The antibody Fv covered a broad surface of a DUF1877 domain-containing protein from Streptomyces sp., spanning several helices, the neighbouring strands and loops, and the start of the target chain.

Target sequence: MSVALYLRRFKADDLPTSAEAAIEALPDACPPDRRRAEEESRVLMNLGEQWNLVLAALAGADDSPDTLGYQAVLGGDLLGETGTEIVTYLSVEGVQRTAASMSSAEGGGQAWVARHLDAVVEAFGADVDADFQRWLATRVDDLVEFYTAAAAAGDVVAKMVCS

Starting Fv: VH: QVQLQQSGAELVKPGASVKLSCKASGYRFRSYFINWVRQRPEQGLEWIGWILPLYEFAQYNEKFKGKATLTTDTSSSTAYMQLSRLTSEDSAVYFCARDAGTGVLNYWGQGTLVTVSA VL: DIVMTQSPATLSVTPGDRVSLSCRASQSIDDYLHWYQQKSHESPRLLIKYASTLLSGIPSRFSGSGSGSDFTLSINSVEPEDVGVYYCQNTKTFYTTFGAGTKLELK

The predicted pose of the binder on its target:
Amino acid sequence: MSVALYLRRFKADDLPTSAEAAIEALPDACPPDRRRAEEESRVLMNLGEQWNLVLAALAGADDSPDTLGYQAVLGGDLLGETGTEIVTYLSVEGVQRTAASMSSAEGGGQAWVARHLDAVVEAFGADVDADFQRWLATRVDDLVEFYTAAAAAGDVVAKMVCS
Amino acid sequence: QVQLQQSGAELVKPGASVKLSCKASGYRFRSYFINWVRQRPEQGLEWIGWILPLYEFAQYNEKFKGKATLTTDTSSSTAYMQLSRLTSEDSAVYFCARDAGTGVLNYWGQGTLVTVSA
Amino acid sequence: DIVMTQSPATLSVTPGDRVSLSCRASQSIDDYLHWYQQKSHESPRLLIKYASTLLSGIPSRFSGSGSGSDFTLSINSVEPEDVGVYYCQNTKTFYTTFGAGTKLELK
């Protein structure tokens, strides 16, 4: 089974108190029109099954949970788990640090992918061409925009692993 | 280089438990799933379950719930599978395999033979 | 659960033959189909992911095709080292399922 990853912004006062409550805010629980509006306004980020590639681009070979890749994609404070989902989150301060760190690389997503290309190839399990690298760089740029918007709004970010 | 090194063969009695290990190296251990796969003599491959080490978050094939328990030790980059209440039907080779979250098993350990004999 | 059906169960070949191994899913799995090779006394080895993407280091004589429910692994010119069992894997659904395998052997 493929494992998908979703990130969702919440106002700091509205952070769900359980994994179940956070999952109710996921796309599967939303009407289609609302889901589209949330994605367009950068409230919801769907990394799908590509999340480990994005993590590799940001973390390289570093397996420390304190690194940018883990903070941006996985990890943070545990909110809880259901039978098939686990939910963590970043505090307002965590979101702001993450946004600042992601923006530190001149050249954005292309610079991140180029810097950590060996880790990306390793995560993908096959060679990657220039078109694939540009595609992945765009995914990283989208995540940068998501975190930038969340940081500017003073939001927390929930991270939901859905099997 | 990505490597998964599994523990040695086990000879155990019915009713016993065994804990198999899978030591990983050469990659970011915490973000990749470790899958476990059973292969009984002259039979195909059966998926047992996976674990995501960062969270100790595991999912199991229903057939193996209550039989297998998956754990990890991130400080040593090692995944474990405990098999309990062993019977002769549990005699098999057990593989660990790495999965980036897609279900695709691109790196495998060498396998551990478990023999359950009275 | 999705049932993966591989045929033939055994395929006897001469080196140099072009061969095709079939894998059929009981319902559509799009391109979430992957091929593994297992040689005697070895662990499985991933050859092809997503029906047609060849892994690094796999000889170019291997190729994959198909989508939906019917998939084929092709070996352009079989070599003696290709002897082994070939498994297909579904990753579209709830948990992964494998086919029963096709044994490739020399005549």

Structures and outcomes alike were computed, with each mutation judged from a predicted interface and nothing measured. Binder residues carry H: (heavy) or L: (light), numbered sequentially along each chain, and target residues have no prefix. Each mutant was built on and compared with the baseline, the best design up to that point.

## Mutant 1: CDR-H2

H:p.Leu54Phe replaced a leucine resting on Tyr70 and Leu74 of a target helix. The result was a better predicted binder, and it became the baseline. The ring kept both contacts and also reached Pro65 and Gly75. Covering more of this nonpolar patch probably outweighed the loss of two hydrogen bonds and a packing contact elsewhere.

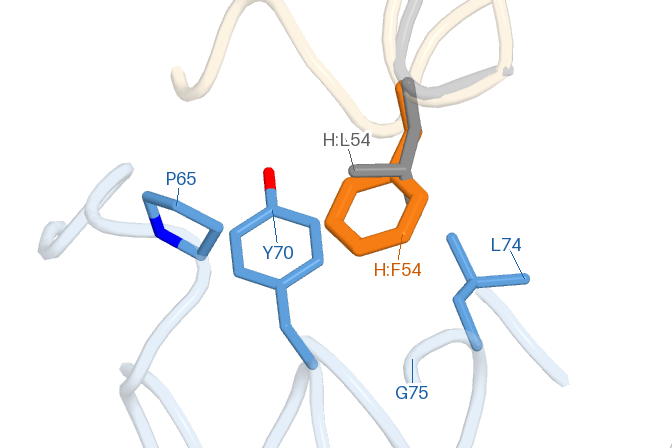
H:p.Leu54Phe beside Pro65, Tyr70, Leu74 and Gly75, with the old side chain gray, the new one orange and target residues blue. The close-ups each come from a single predicted structure, whose polar contacts are dashed; the text follows the consensus of the predictions, so the two can differ.

## Mutant 2: CDR-H2, L2 and L3

H:p.Phe54Gln came with L:p.Thr53Gln, at a position without steady contact, and L:p.Thr91Ser, where the backbone hydrogen-bonded to Met1. The predicted effect on binding was strongly unfavorable, and the Fv could not be placed reliably. A polar amide on the nonpolar patch was the obvious suspect, though this mutant did not isolate it.

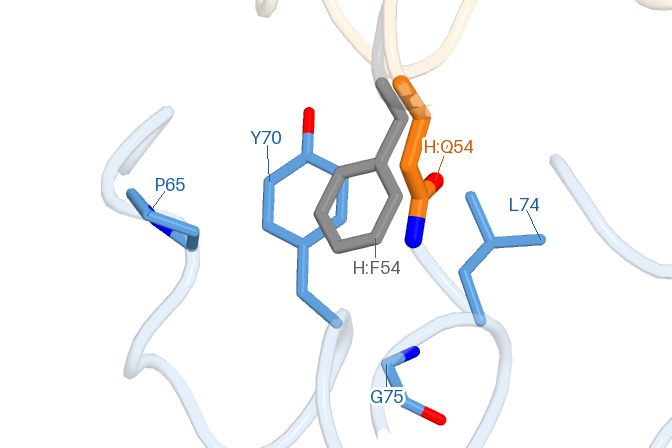
H:p.Phe54Gln overlaid on the baseline pose, with Pro65, Tyr70, Leu74 and Gly75.

## Mutant 3: CDR-H1 and H2

H:p.Ser31Ala, H:p.Phe33Arg and H:p.Phe57Val were combined. The serine had hydrogen-bonded to Asn52 and Tyr70, H:Phe33 had packed against Val3 and Trp51, and H:Phe57 had covered Glu81 and Thr84 to Ile86. Predicted binding was much weaker, with no trustworthy pose. Losing a hydroxyl, putting charge on a hydrophobic surface or shrinking a ring could each have contributed.

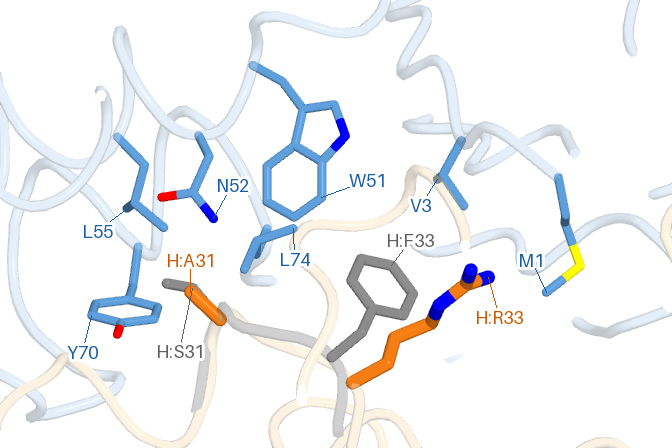
H:p.Ser31Ala and H:p.Phe33Arg near Val3, Trp51, Asn52 and Tyr70.

## Mutant 4: CDR-H2 and L2

H:p.Tyr55Phe altered a tyrosine that hydrogen-bonded to the Leu74 backbone and lay against Leu74, Ile86 and Thr88. L:p.Leu55Phe changed a residue just grazing Gly125. Together they made a far worse binder in the model. The heavy-chain ring kept its packing but lost the hydrogen bond, while the light-chain contact stayed marginal. That pointed to the missing hydroxyl, without clearing the second mutation.

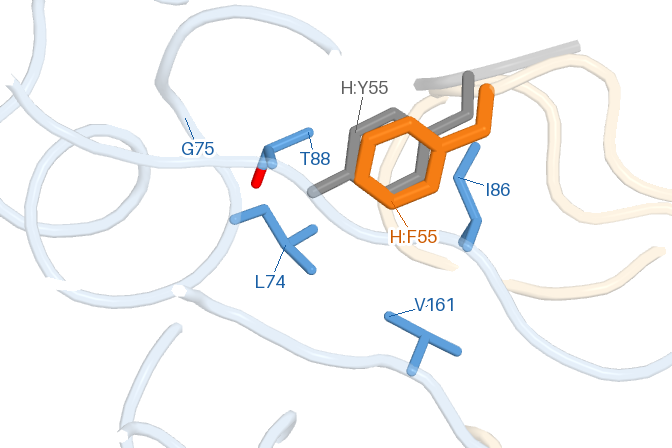
H:p.Tyr55Phe among Leu74, Ile86 and Thr88.

## Mutant 5: CDR-H2 and L2

H:p.Tyr55Asn changed the same tyrosine, alongside L:p.Ser56Thr at a faint contact with Gly125 to Asp127. The computed effect was severely unfavorable, and the binding mode became uncertain. Asparagine can donate a hydrogen bond, but it was probably too short to reach the backbone or replace the ring's packing.

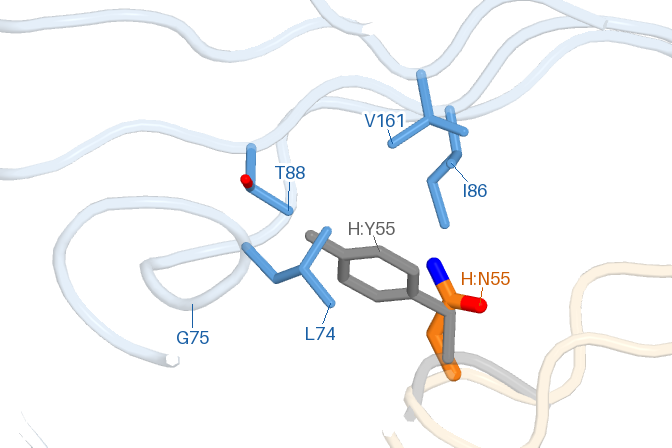
H:p.Tyr55Asn superposed on the baseline pose, with Leu74, Ile86 and Thr88.

## Mutant 6: CDR-H2

H:p.Tyr55Leu and H:p.Phe57Ser replaced both rings lying on the target strand around Ile86. Binding was expected to be far weaker, and no dependable pose emerged. Leucine offered no hydroxyl and serine little surface, so the loop probably lost both polar anchoring and packing.

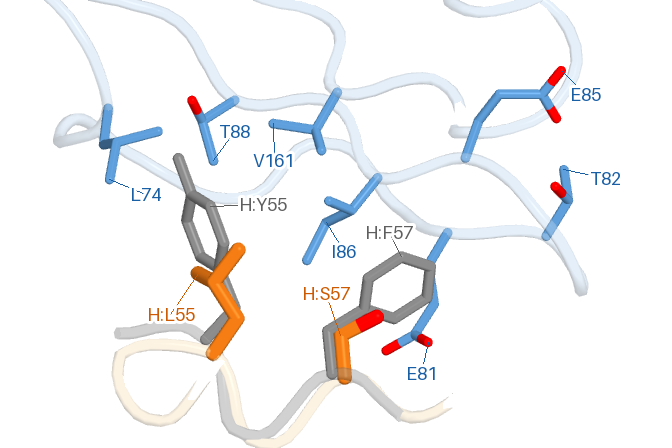
H:p.Tyr55Leu and H:p.Phe57Ser laid onto the baseline pose, near Leu74, Glu81, Ile86 and Thr88.

## Mutant 7: CDR-H1, H3 and L3

H:p.Ser31Leu replaced the serine bonded to Asn52 and Tyr70. It came with H:p.Asp99Trp and L:p.Phe94Asp, where the old residues had only brushed Met1 and, for the phenylalanine, Ser163. This was a much poorer predicted binder, without a settled pose. Leucine may have crowded a small polar site, but the other two mutations were also drastic.

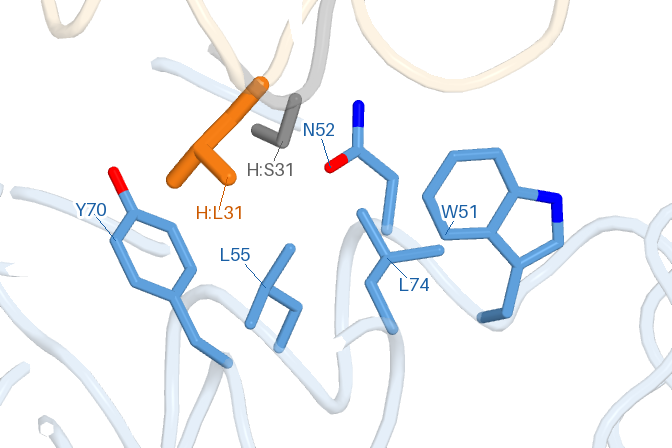
H:p.Ser31Leu near Trp51, Asn52, Leu55 and Tyr70.

## Mutant 8: CDR-H2

H:p.Phe54Gln alone replaced the ring covering Pro65, Tyr70, Leu74 and Gly75. Its modelled effect was strongly unfavorable, and the pose was again unreliable. This mutation was therefore enough to account for mutant 2, and it supported a need for hydrophobic surface here.

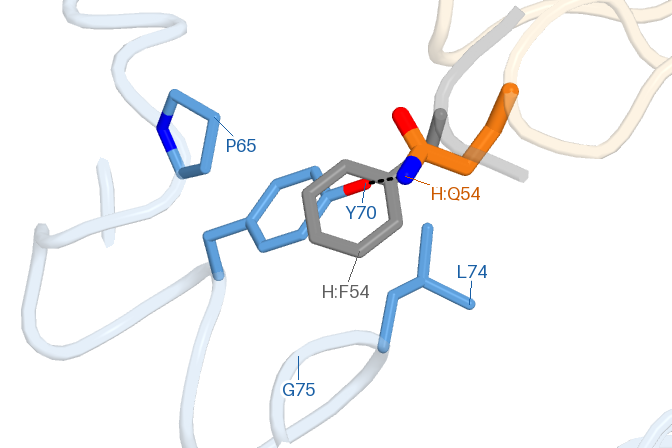
H:p.Phe54Gln beside Pro65, Tyr70, Leu74 and Gly75.

## Mutant 9: CDR-L3

L:p.Thr96Ser removed a methyl group from a residue at the fringe of Met1. Predicted binding was about the same, and the baseline stood. The serine stayed peripheral, while H:Arg98 gained a hydrogen bond to the Glu122 backbone and H:Trp47 lost its packing with Met1. The methyl apparently mattered little.

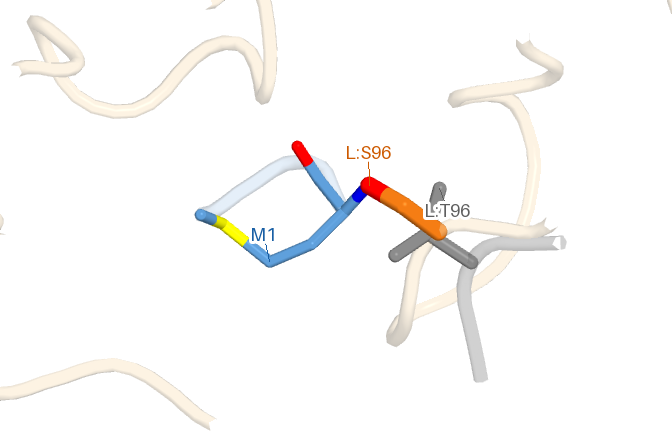
L:p.Thr96Ser next to Met1.

## Mutant 10: CDR-H3 and L3

H:p.Ala100Pro and L:p.Thr93Ala changed residues whose backbones hydrogen-bonded to Asn52 and Met1, respectively. The pair gave a better predicted binder and was carried forward. Proline kept the Asn52 bond, whereas the alanine only skimmed Met1. Hydrogen bonds appeared from the H:Thr102 backbone to Ser2 and from L:Tyr32 to Glu49. Proline may have stiffened CDR-H3 in a useful shape, but neither mutation was tested alone.

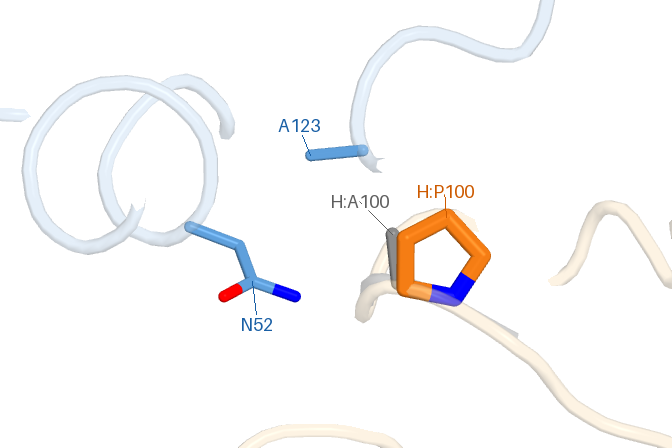
H:p.Ala100Pro beside Asn52 and Ala123.

## Mutant 11: CDR-H1, L1 and L3

H:p.Tyr32Phe, L:p.Tyr32Arg and L:p.Thr91Asn were made together. In that order, the old residues had packed against Ala123, hydrogen-bonded to Glu49 and made a backbone bond with Met1. The computed effect was favorable, and all three joined the baseline.

H:Phe32 reached Asn52 as well as Ala123, and L:Arg32 formed a salt bridge with Glu49 and a hydrogen bond to Ser2. L:Asn91 made only slight contact. Elsewhere, L:Thr96 bonded to the Met1 backbone and H:Thr102 let go of Ser2. Better packing and charge pairing were both plausible explanations, and could not be separated.

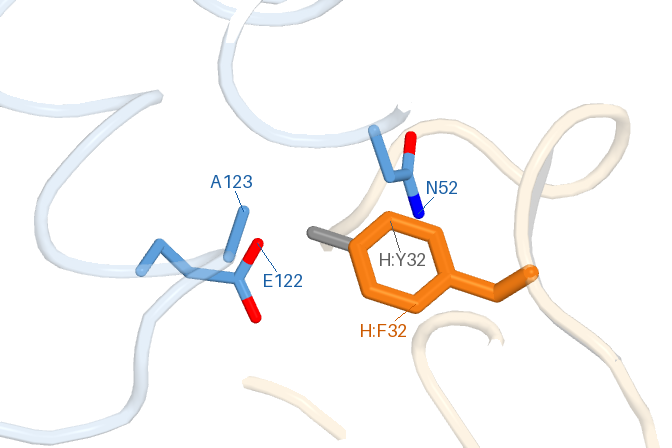
H:p.Tyr32Phe near Asn52, Glu122 and Ala123.

## Mutant 12: CDR-H3 and L2

H:p.Gly103Glu came with L:p.Leu55Lys and L:p.Ser56Leu. The glycine had grazed Met1 and Ser2, the leucine had rested on Gly125, and the serine had skirted Gly125 to Asp127. Modelled binding was weaker. The glutamate packed against Met1 and bonded to its backbone, while L:Thr96 lost its bond there. L:Leu56 gained a backbone bond to Gly125 and packing with Ala126, but the lysine hardly reached Gly125. These trades did not clearly explain the decline.

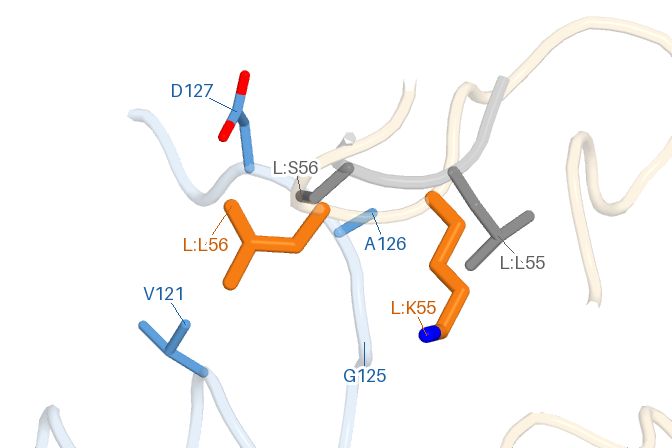
L:p.Ser56Leu and L:p.Leu55Lys beside Gly125, Ala126 and Asp127.

## Mutant 13: CDR-H1, H2 and H3

H:p.Arg30His and H:p.Arg98Gly replaced arginines salt-bridged to Asp63 and Glu122, while H:p.Tyr55Glu replaced the tyrosine bonded to Leu74. The prediction was a far worse binder. Histidine kept its packing and backbone bond, but both salt bridges vanished. The glutamate touched Leu78 and Ile86 without bonding to Leu74. New bonds from H:Ser31 to Asp63 apparently could not compensate for losing charge complementarity and the ring together.

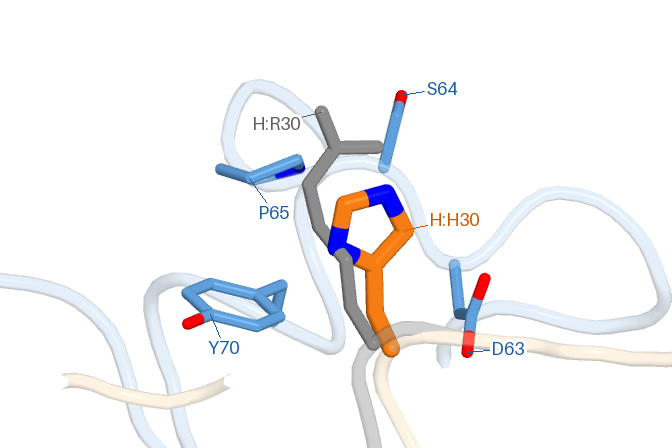
H:p.Arg30His near Asp63, Pro65 and Tyr70.

## Mutant 14: CDR-H1 and H2

H:p.Phe29Leu, H:p.Phe32Thr and H:p.Phe57Leu replaced three phenylalanines. The first had bonded to Asp63 through its backbone, the second had packed against Asn52 and Ala123, and the third had covered Thr84 to Ile86. The predicted effect was heavily unfavorable, leaving no credible pose. Smaller side chains probably covered the target less well, and H:Phe29 may also have supported its own loop.

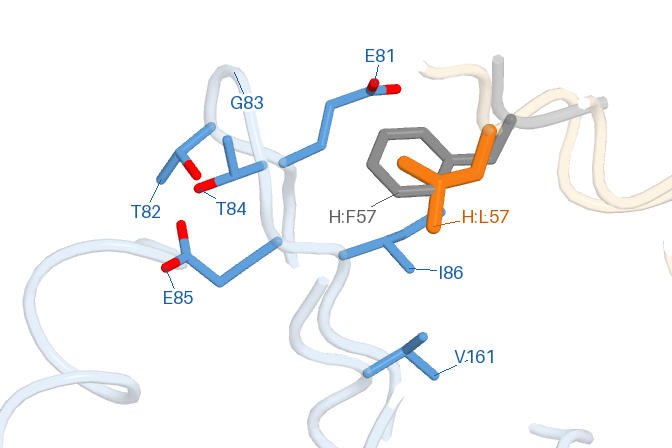
H:p.Phe57Leu overlaid on the baseline pose, with Thr84, Glu85 and Ile86.

## Mutant 15: CDR-H1 and H3

H:p.Arg28Lys changed an arginine that lay along Ala56 and Ala61 to Asp63 and bonded to the Gly60 backbone. H:p.Asp99Leu altered a marginal Met1 contact. Computed binding was much weaker, and the placement was uncertain. Lysine kept the charge but lacked the flat guanidinium group. Alternatively, the aspartate may have shaped CDR-H3, since mutant 7 had also lost it and fared badly.

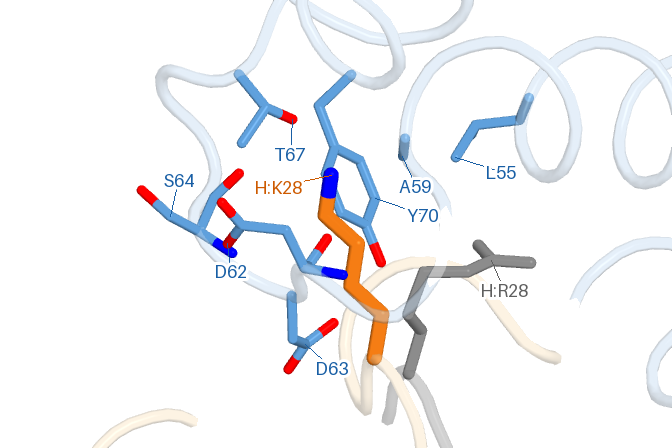
H:p.Arg28Lys superposed on the baseline pose, near Leu55, Asp62 and Asp63.

## Mutant 16: CDR-H2 and L1

H:p.Phe54Leu and L:p.Arg32Tyr restored two starting residues, replacing the ring on the Tyr70 patch and the arginine paired with Glu49. This was predicted to be a far poorer binder, with no reliable pose. Reduced packing and the missing salt bridge may have contributed. Both residues had been tolerated earlier, however, so the size of the drop probably depended on the intervening mutations.

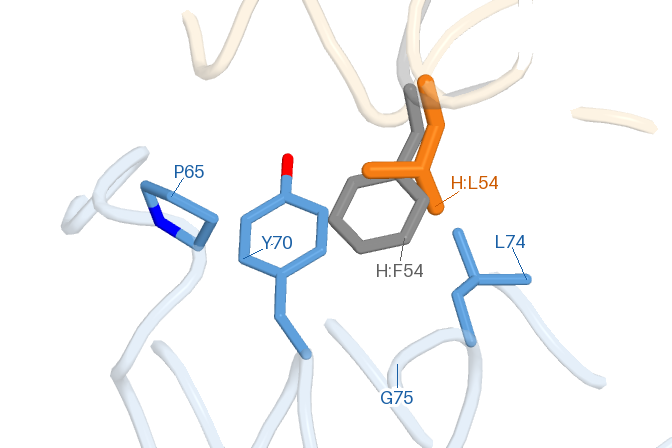
H:p.Phe54Leu laid onto the baseline pose, with Pro65, Tyr70, Leu74 and Gly75.

## Mutant 17: CDR-H3, L1 and L2

H:p.Tyr107Lys, L:p.Arg32Gln and L:p.Leu55Ser changed a residue grazing Glu122, the arginine bonded to Ser2 and Glu49, and the leucine on Gly125. The predicted effect was essentially null, and the baseline stayed. Lysine and glutamine made no steady contact, and serine only skimmed Gly125. H:Arg28 gained a hydrogen bond to Asn52 and L:Asn91 one to Met1, while L:Phe94 left Thr84. The Glu49 salt bridge thus seemed dispensable, or at least replaceable.

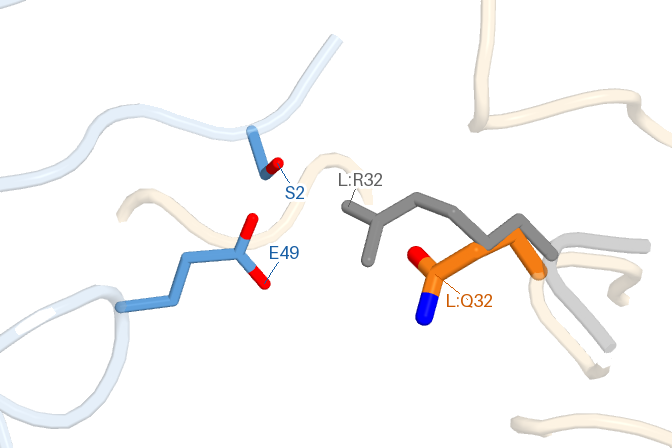
L:p.Arg32Gln near Ser2 and Glu49.

## The resulting design

The best design was mutant 11, which carried H:p.Tyr32Phe, H:p.Leu54Phe, H:p.Ala100Pro, L:p.Tyr32Arg, L:p.Thr91Asn and L:p.Thr93Ala. Its interface was modelled with confidence, and its predicted binding was far better than that of the starting Fv.

Final Fv: VH: QVQLQQSGAELVKPGASVKLSCKASGYRFRSFFINWVRQRPEQGLEWIGWILPFYEFAQYNEKFKGKATLTTDTSSSTAYMQLSRLTSEDSAVYFCARDPGTGVLNYWGQGTLVTVSA VL: DIVMTQSPATLSVTPGDRVSLSCRASQSIDDRLHWYQQKSHESPRLLIKYASTLLSGIPSRFSGSGSGSDFTLSINSVEPEDVGVYYCQNNKAFYTTFGAGTKLELK

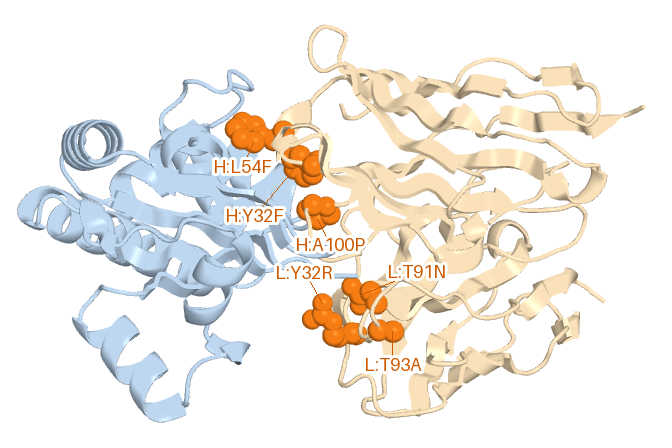
The final complex, with the target pale blue, the binder pale orange and side chains differing from the start as orange spheres.

## What the target wanted

The predictions favored an interface carried by the heavy chain, especially the aromatic residues of CDR-H2. The firmest evidence was for H:Phe54 on Pro65, Tyr70, Leu74 and Gly75, where phenylalanine beat both leucine and glutamine. Combined mutants also supported H:Tyr55, with its ring on Ile86 and its hydroxyl at the Leu74 backbone, and a ring at H:57.

With less certainty, they favored arginines at H:28, H:30 and H:98 facing the acidic Asp62–Asp63 loop and Glu122, a small hydrogen-bonding serine at H:31, and rings at H:32 and H:33. Proline suited H:100, and the light-chain rim tolerated several changes. The mutations to avoid were those that shrank the aromatic contacts, put polar or charged groups on hydrophobic patches, or removed the heavy-chain arginines. Extra contacts at the rim did not by themselves improve predicted binding.